# Editing a minibinder against an Aquabacterium glycosyltransferase

The starting design was an 80-residue minibinder with a short strand, a long loop and two helices, modelled against a glycosyltransferase family 2 protein from Aquabacterium.

Target sequence: DTLFLRNKMDVVRRLFDQRPRLGVVGLKLINPDGSLQYSARRFYSLPDIVARRTALGRLGPLRKLERSHLLVRKWREEPFEADWVMGTGFVVRRQAFEVVGRMDEGYFLYFEEVDLCARMWAHGWRVLAVPEVELVHDHQRASGAGILSVSGKTHLRSMVRFFAKFGVPWLRRPSHHRMAMALARWRQSTQSARLTKPQHGG

Starting binder: QHPLFKDLYGDDDFDYSQEDPEEYLKRHAELAKELIEDIKKAIEKGDYEEAAIQAPQLAFVIMFILFKVLGTKLIEFLNQ

Predicted structure:
Amino acid sequence: DTLFLRNKMDVVRRLFDQRPRLGVVGLKLINPDGSLQYSARRFYSLPDIVARRTALGRLGPLRKLERSHLLVRKWREEPFEADWVMGTGFVVRRQAFEVVGRMDEGYFLYFEEVDLCARMWAHGWRVLAVPEVELVHDHQRASGAGILSVSGKTHLRSMVRFFAKFGVPWLRRPSHHRMAMALARWRQSTQSARLTKPQHGG
Amino acid sequence: QHPLFKDLYGDDDFDYSQEDPEEYLKRHAELAKELIEDIKKAIEKGDYEEAAIQAPQLAFVIMFILFKVLGTKLIEFLNQ
Repeated sequence: DTLFLRNKMDVVRRLFDQRPRLGVVGLKLINPDGSLQYSARRFYSLPDIVARRTALGRLGPLRKLERSHLLVRKWREEPFEADWVMGTGFVVRRQAFEVVGRMDEGYFLYFEEVDLCARMWAHGWRVLAVPEVELVHDHQRASGAGILSVSGKTHLRSMVRFFAKFGVPWLRRPSHHRMAMALARWRQSTQSARLTKPQHGG
Repeated sequence: QHPLFKDLYGDDDFDYSQEDPEEYLKRHAELAKELIEDIKKAIEKGDYEEAAIQAPQLAFVIMFILFKVLGTKLIEFLNQ
């Protein structure tokens, strides 16, 4: 459900050539009615979650925090860095994709691109949003698949997996360094569990 | 209001804080009920790893319910 509104993919190629550490480029997504989708985001903190999911988002500090999570003020003409970008229309450097371990198949739906971008930053690869290339994306069709209860559990399960790997961000958005350290601990824990099965007297 | 369920990494401008509290709580109560049943079934099968994966999901749903209720009550109090 995408269509190029402004196809400047040569700009993307040039950016990859100019920036050896660039791992992912996200494109500007436009709703069918012409409005902007905020396709480039910060990683969540718990206050971000509360602001988006509850009535507390009506309080000014939490509303301001939510708007900064969505990088609302960054969408101009110049490329800008984001913690992650939506998977629709993003472009990935093949070398970086292989180095970070490709897609995590443990996600059924949602969070796949968030996890990939988190691993990019953890391995020193950068993530960039590029407003010069515009795609029309019908966001509502993807969301309207019709199994809301199942979709909710799927989102929660994916979110739990993500936080298990990268840490629970209690008060502040996690730094890329903290996420890299959490991922390393998660990998060691998972590897140890496979090699030395728990010896619980159950 | 958006007509579809939005996740934490969902639509840009969706703002759950404006959703009708009764509908919000009904949706999340149903989700909590489903998770409780899923956890019960996992424990009955002896699948404790699955139960451990499901328990944090329920904890988040309970957190959403709690903060929606508290937020609504706080706003009502402030309007007195």

All structures and outcomes here were computed, and none was checked by experiment.

The binder's second helix laid Phe60, Phe64 and Phe67 across a largely hydrophobic target surface that included Ile49, Leu56, Met159 and Phe163. Binder Glu34 and Asp38 formed salt bridges with target Lys153, as did binder Glu50 with target Arg157. In the loop, binder Tyr9 rested among target Tyr44, Trp84 and Phe111.

Each round edited the best design so far, called the parent.

## Round 1: Tyr16→His and Phe67→Met

With Tyr16→His and Phe67→Met, predicted affinity fell. In the loop, His16 stayed against target Arg53 and added a backbone hydrogen bond to Arg52. Met67 kept the phenylalanine's partners and reached target Val50. However, the binder shifted, and its Asp12 lost a salt bridge to target Arg41. Such distant losses may have outweighed the local gains.

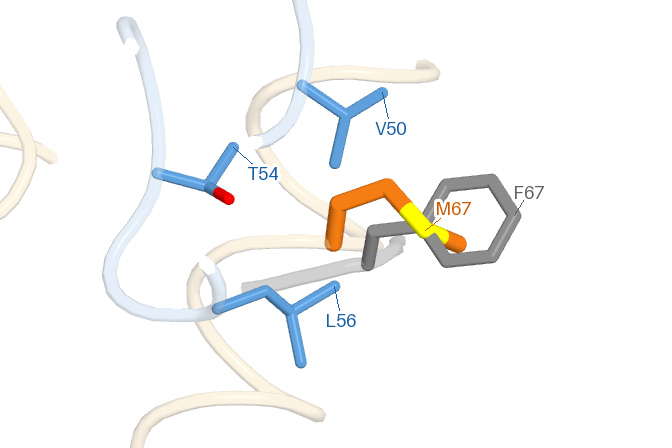
Phe67→Met beside target Val50, Thr54 and Leu56, with the old side chain gray, the new one orange and target residues blue. Only one of the repeated predictions is pictured each time, with dashes for its possible hydrogen bonds; the text counts only contacts that most of the models share.

## Round 2: Tyr16→Gly and Gln57→Phe

Tyr16→Gly with Gln57→Phe ranked far lower, and the binder could not be placed reliably. Tyr16 had leaned on target Arg53, and Gln57, in the second helix, on target Leu156, Arg157 and Val160. Glycine may have loosened the loop, or the rigid ring may have crowded the helix contact.

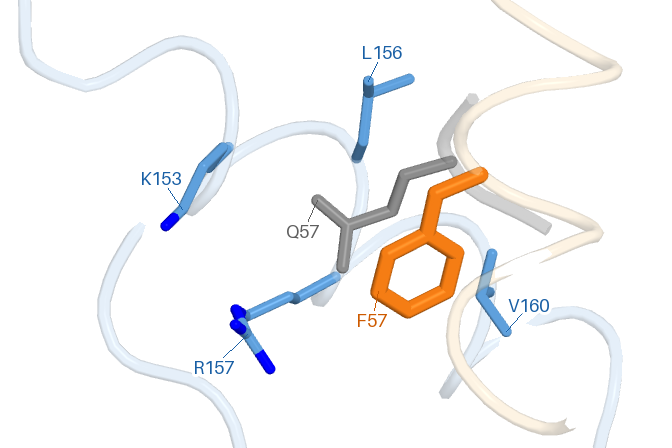
Gln57→Phe with target Lys153, Leu156, Arg157 and Val160.

## Round 3: Asp7→Met, Asp13→Glu and His28→Phe

After Asp7→Met, Asp13→Glu and His28→Phe, predicted affinity decreased sharply, leaving no dependable pose. Asp7 had touched target His155, while Asp13 had no regular partner. His28, in the first helix, had hydrogen-bonded to target Arg53. Phenylalanine cannot make that bond, which is one possible cause.

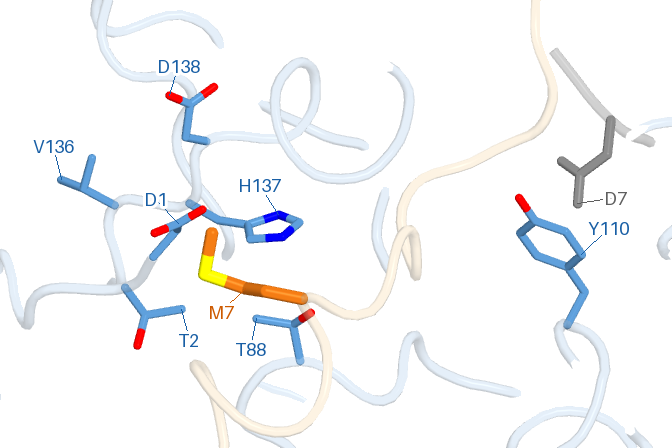
Asp7→Met, overlaid on the parent's pose, near target Thr88, Tyr110 and His137.

## Round 4: Phe67→Glu and Ile75→Ser

Phe67→Glu and Ile75→Ser gave much lower predicted affinity and an uncertain placement. Phe67 had covered target Thr54 and Leu56, and Ile75 had met target Ala55 and Arg58. Making both polar probably stripped hydrophobic packing from this end of the second helix.

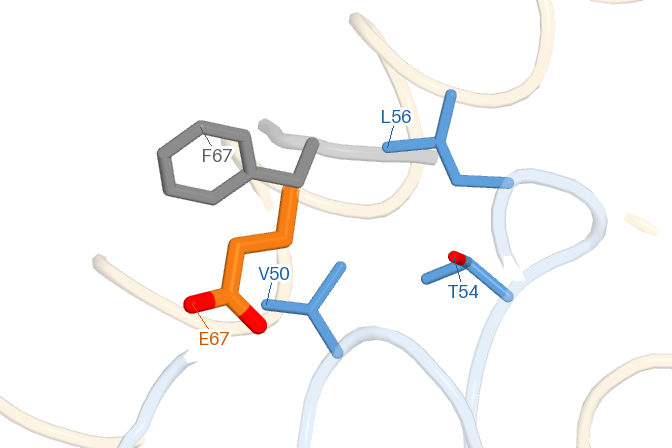
Phe67→Glu facing target Val50, Thr54 and Leu56.

## Round 5: Glu34→Ile, Gln54→Arg and Phe67→Trp

The variant carrying Glu34→Ile, Gln54→Arg and Phe67→Trp ranked far lower, without a trustworthy pose. Isoleucine could not keep the salt bridge to target Lys153, arginine brought positive charge near target Arg157, and tryptophan needed more room than phenylalanine. Any of these could have contributed.

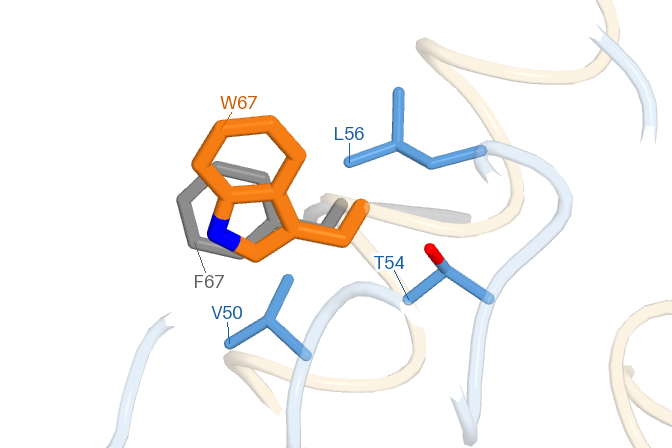
Phe67→Trp facing target Val50, Thr54 and Leu56.

## Round 6: Phe64→Met and Leu74→Phe

Phe64→Met and Leu74→Phe, both in the second helix, lowered predicted affinity. Met64 still met target Ile49 and Arg53, and Phe74 settled onto target Leu59. Binder Phe60, though, traded target Val160 and Phe163 for Ile49 and Leu156. An edit can keep its own partners while its neighbours rearrange.

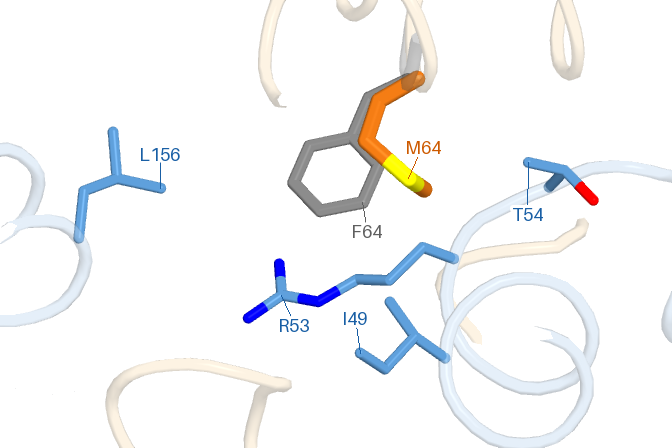
Phe64→Met among target Ile49, Arg53, Thr54 and Leu156.

## Round 7: Ser17→Thr and Lys68→Gln

With Ser17→Thr and Lys68→Gln, predicted affinity rose, and this variant became the parent. In a shifted pose, loop residue Thr17 met target Thr54 instead of Ala55, while Gln68 added a hydrogen bond to the backbone of target Ala55. Removing a positive charge near this arginine-rich stretch may also have helped, although neither edit was tested alone.

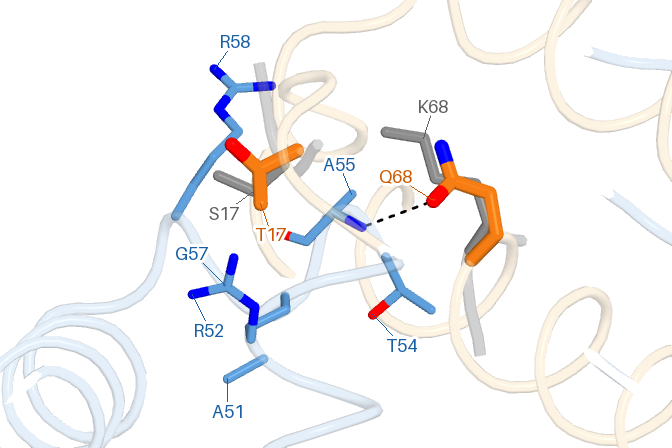
Ser17→Thr and Lys68→Gln around target Thr54, Ala55, Gly57 and Arg58.

## Round 8: Asp38→Glu and Ile75→Ser

Asp38→Glu with Ile75→Ser ranked lower than the new parent. Glu38 preserved the salt bridge to target Lys153, but Ser75 only grazed target Ala55 and Arg58, and the pose moved. Together with round 4, this suggested that position 75 benefits from hydrophobic bulk.

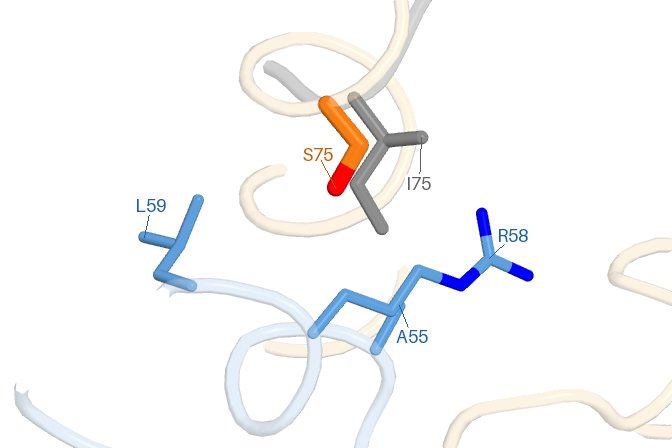
Ile75→Ser near target Ala55, Arg58 and Leu59.

## Round 9: Lys6→Phe, Asp13→Asn and Gln57→Met

After Lys6→Phe, Asp13→Asn and Gln57→Met, predicted affinity increased, and all three were carried forward. Lys6, in the strand, had lacked a stable partner. Phe6 nestled against target Phe90, Val92, Phe97 and Met103, a hydrophobic cluster well suited to a ring, and made backbone hydrogen bonds with target Gly89 and Phe90. As the pose shifted, binder His2 and Pro3 also joined the interface.

Asn13 only brushed target His139, where aspartate had packed, and Met57 added contact with target Lys153. The newly docked strand is a plausible explanation, but the edits share the credit.

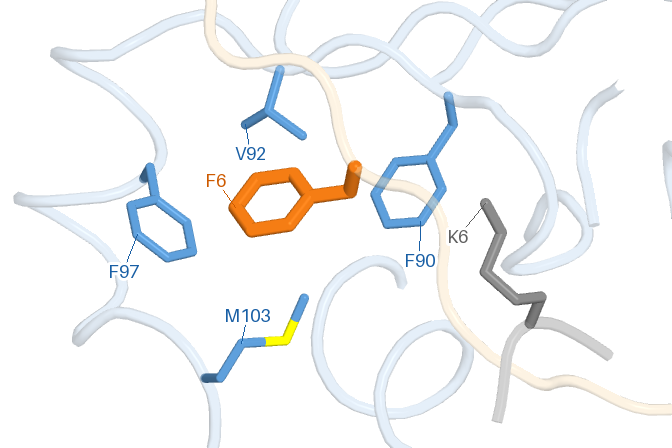
Lys6→Phe with target Phe90, Val92, Phe97 and Met103, the old binder overlaid on the new pose.

## Round 10: Phe6→Ala, Glu34→Asp and Phe67→Glu

Phe6→Ala, Glu34→Asp and Phe67→Glu decreased predicted affinity. Ala6 left the hydrophobic cluster, and binder His2 and Pro3 lost contacts gained in round 9. Asp34 still paired with target Lys153, and Glu67 retained the ring's partners. The strand's release seems a likely cause, though placing a charge on hydrophobic residues may have added a cost.

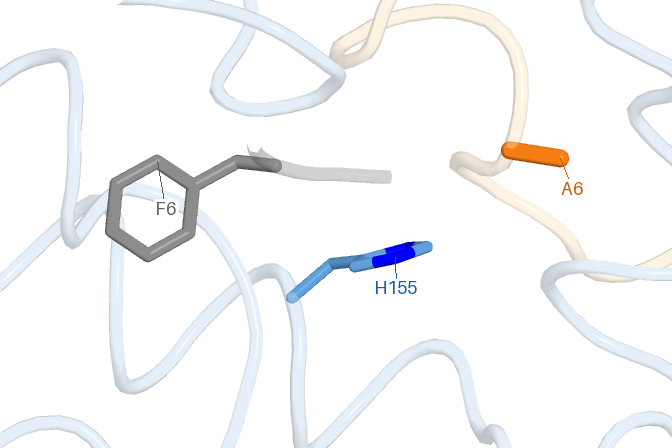
Phe6→Ala near target His155, the old binder overlaid on the new pose.

## Round 11: Leu4→Trp and Thr17→Gln

Leu4→Trp and Thr17→Gln left predicted affinity about the same, so the parent stayed. Trp4 kept the strand's backbone bond to target Val92 but lost Phe97. Gln17 gained hydrogen bonds to target Ala51 and Glu66, while binder His2 lost its bond to target Arg94. Gains and losses may have cancelled.

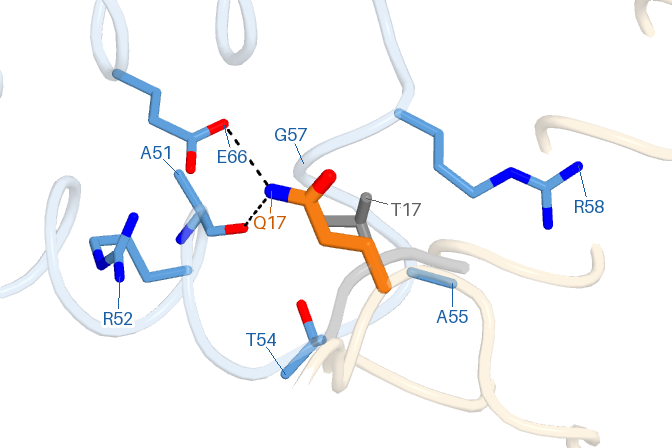
Thr17→Gln with target Ala51, Gly57, Arg58 and Glu66.

## Round 12: Leu35→Ile and Phe60→Tyr

Leu35→Ile with Phe60→Tyr ranked about level with the parent and was not kept. Ile35, in the first helix, lay against target Lys153 as leucine had. Tyr60 held target Met159, Val160 and Phe163 but gave up Leu46 and Leu156. Binder Val61 picked up that Leu156 contact, perhaps compensating.

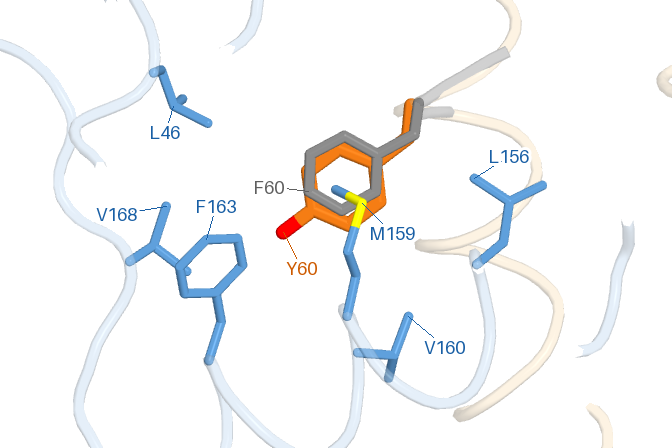
Phe60→Tyr among target Leu46, Leu156, Met159, Val160 and Phe163.

## Round 13: Tyr9→Phe and Phe60→Leu

After Tyr9→Phe and Phe60→Leu, predicted affinity hardly changed, and the parent remained. Tyr9 by now only skimmed the target, and Phe9 found no lasting partner. Leu60 retained just target Leu156 and Met159. In the shifted pose, binder His2 and Pro3 lost contacts, while binder Asp11 gained a salt bridge to target Arg141. The contacts do not readily explain why the losses cost so little.

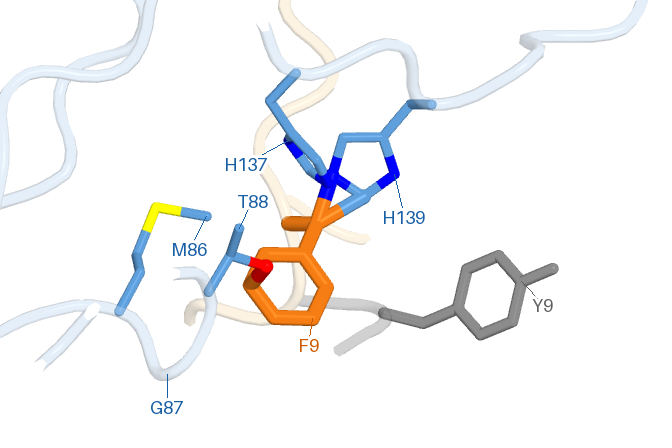
Tyr9→Phe with target Met86, His137 and His139, the old binder overlaid on the new pose.

## Round 14: Phe6→Tyr, Asp12→Glu and Phe14→Tyr

Phe6→Tyr, Asp12→Glu and Phe14→Tyr gave similar predicted affinity and were set aside. Tyr6 moved to target Met86, His137 and His139, possibly because its hydroxyl suited the hydrophobic cluster poorly, and Tyr14 lost target Gly144. Meanwhile, Glu12 formed a salt bridge with target Arg41, and binder Tyr9 returned to target Tyr44 and Phe111. This alternative arrangement apparently served about as well.

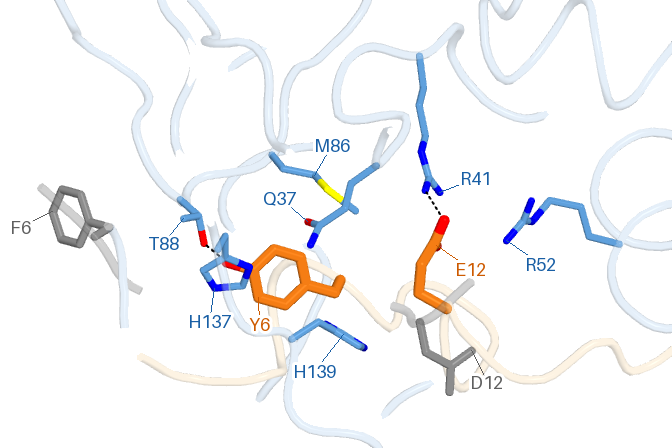
Phe6→Tyr and Asp12→Glu with target Arg41, Met86, His137 and His139, the old binder overlaid on the new pose.

## Round 15: Asn13→Phe and Asp38→Gln

With Asn13→Phe and Asp38→Gln, predicted affinity held roughly steady, and neither was kept. Phe13 exchanged glancing contacts for packing against target His155. Gln38 replaced the salt bridge to target Lys153 with a hydrogen bond, suggesting that a neutral polar partner can suffice there.

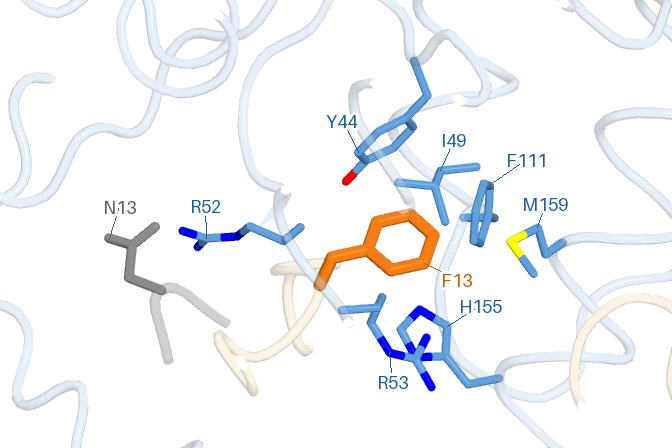
Asn13→Phe with target Tyr44, Phe111 and His155, the old binder overlaid on the new pose.

## Round 16: Asp12→Glu, Asn13→Asp and Gln68→Glu

Asp12→Glu, Asn13→Asp and Gln68→Glu together ranked alongside the parent and did not replace it. Asp13 gained a salt bridge to target Arg52. Glu12 reached target Trp84 and the Phe111 backbone, but repulsion from nearby target Glu113 may have offset these gains. Glu68 kept the hydrogen bond to target Ala55.

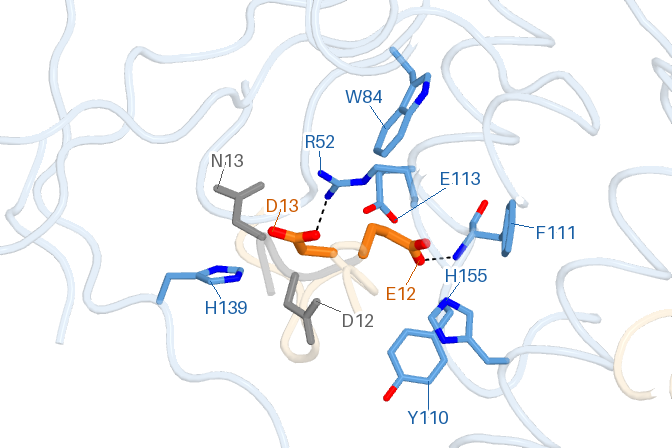
Asp12→Glu and Asn13→Asp with target Arg52, Trp84, Phe111 and Glu113, the old binder overlaid on the new pose.

## The resulting design

The best design came from round 9 and carried Lys6→Phe, Asp13→Asn, Ser17→Thr, Gln57→Met and Lys68→Gln. Its predicted affinity was far higher than the starting design's, and its interface was modelled with confidence.

Final binder: QHPLFFDLYGDDNFDYTQEDPEEYLKRHAELAKELIEDIKKAIEKGDYEEAAIQAPMLAFVIMFILFQVLGTKLIEFLNQ

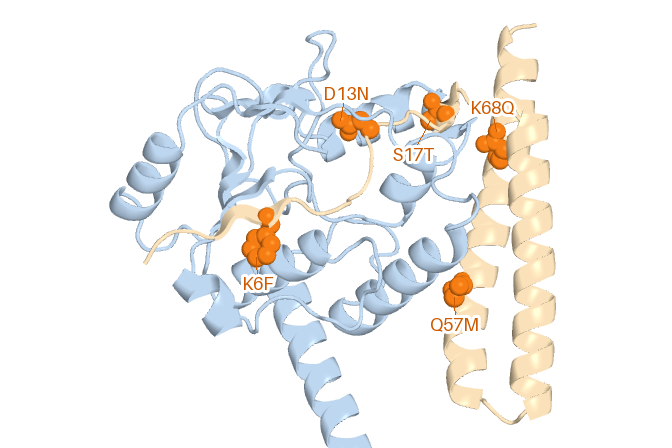
The final complex, with the target pale blue, the binder pale orange and side chains that differ from the start as orange spheres.

## What this target wants from a binder

The predictions favored a hydrophobic face on the binder's second helix, built from Met57, Phe60, Phe64, Phe67 and Ile75. Position 60 tolerated tyrosine or leucine. Binder Glu34, Asp38 and Glu50 supplied acidic partners for target Lys153 and Arg157, with glutamine acceptable at 38. Along target residues 53 to 58, the favored design used binder Tyr16 and Thr17 for packing, and Tyr24 and Gln68 for hydrogen bonds to the backbone.

The predictions also favored a binder strand paired with the target's backbone, with Leu4 and Phe6 against the cluster around target Phe97, although a rearranged Tyr6 variant ranked similarly. Binder loop positions 12 and 13 were fairly permissive.

Because edits always came in groups, the warnings are inferences. The predictions argued against alanine at binder position 6, serine at 75, and replacing Phe64 or Phe67. They also suggested caution about removing Tyr16, putting phenylalanine at 28 or 57, or adding positive charge beside the target's basic residues.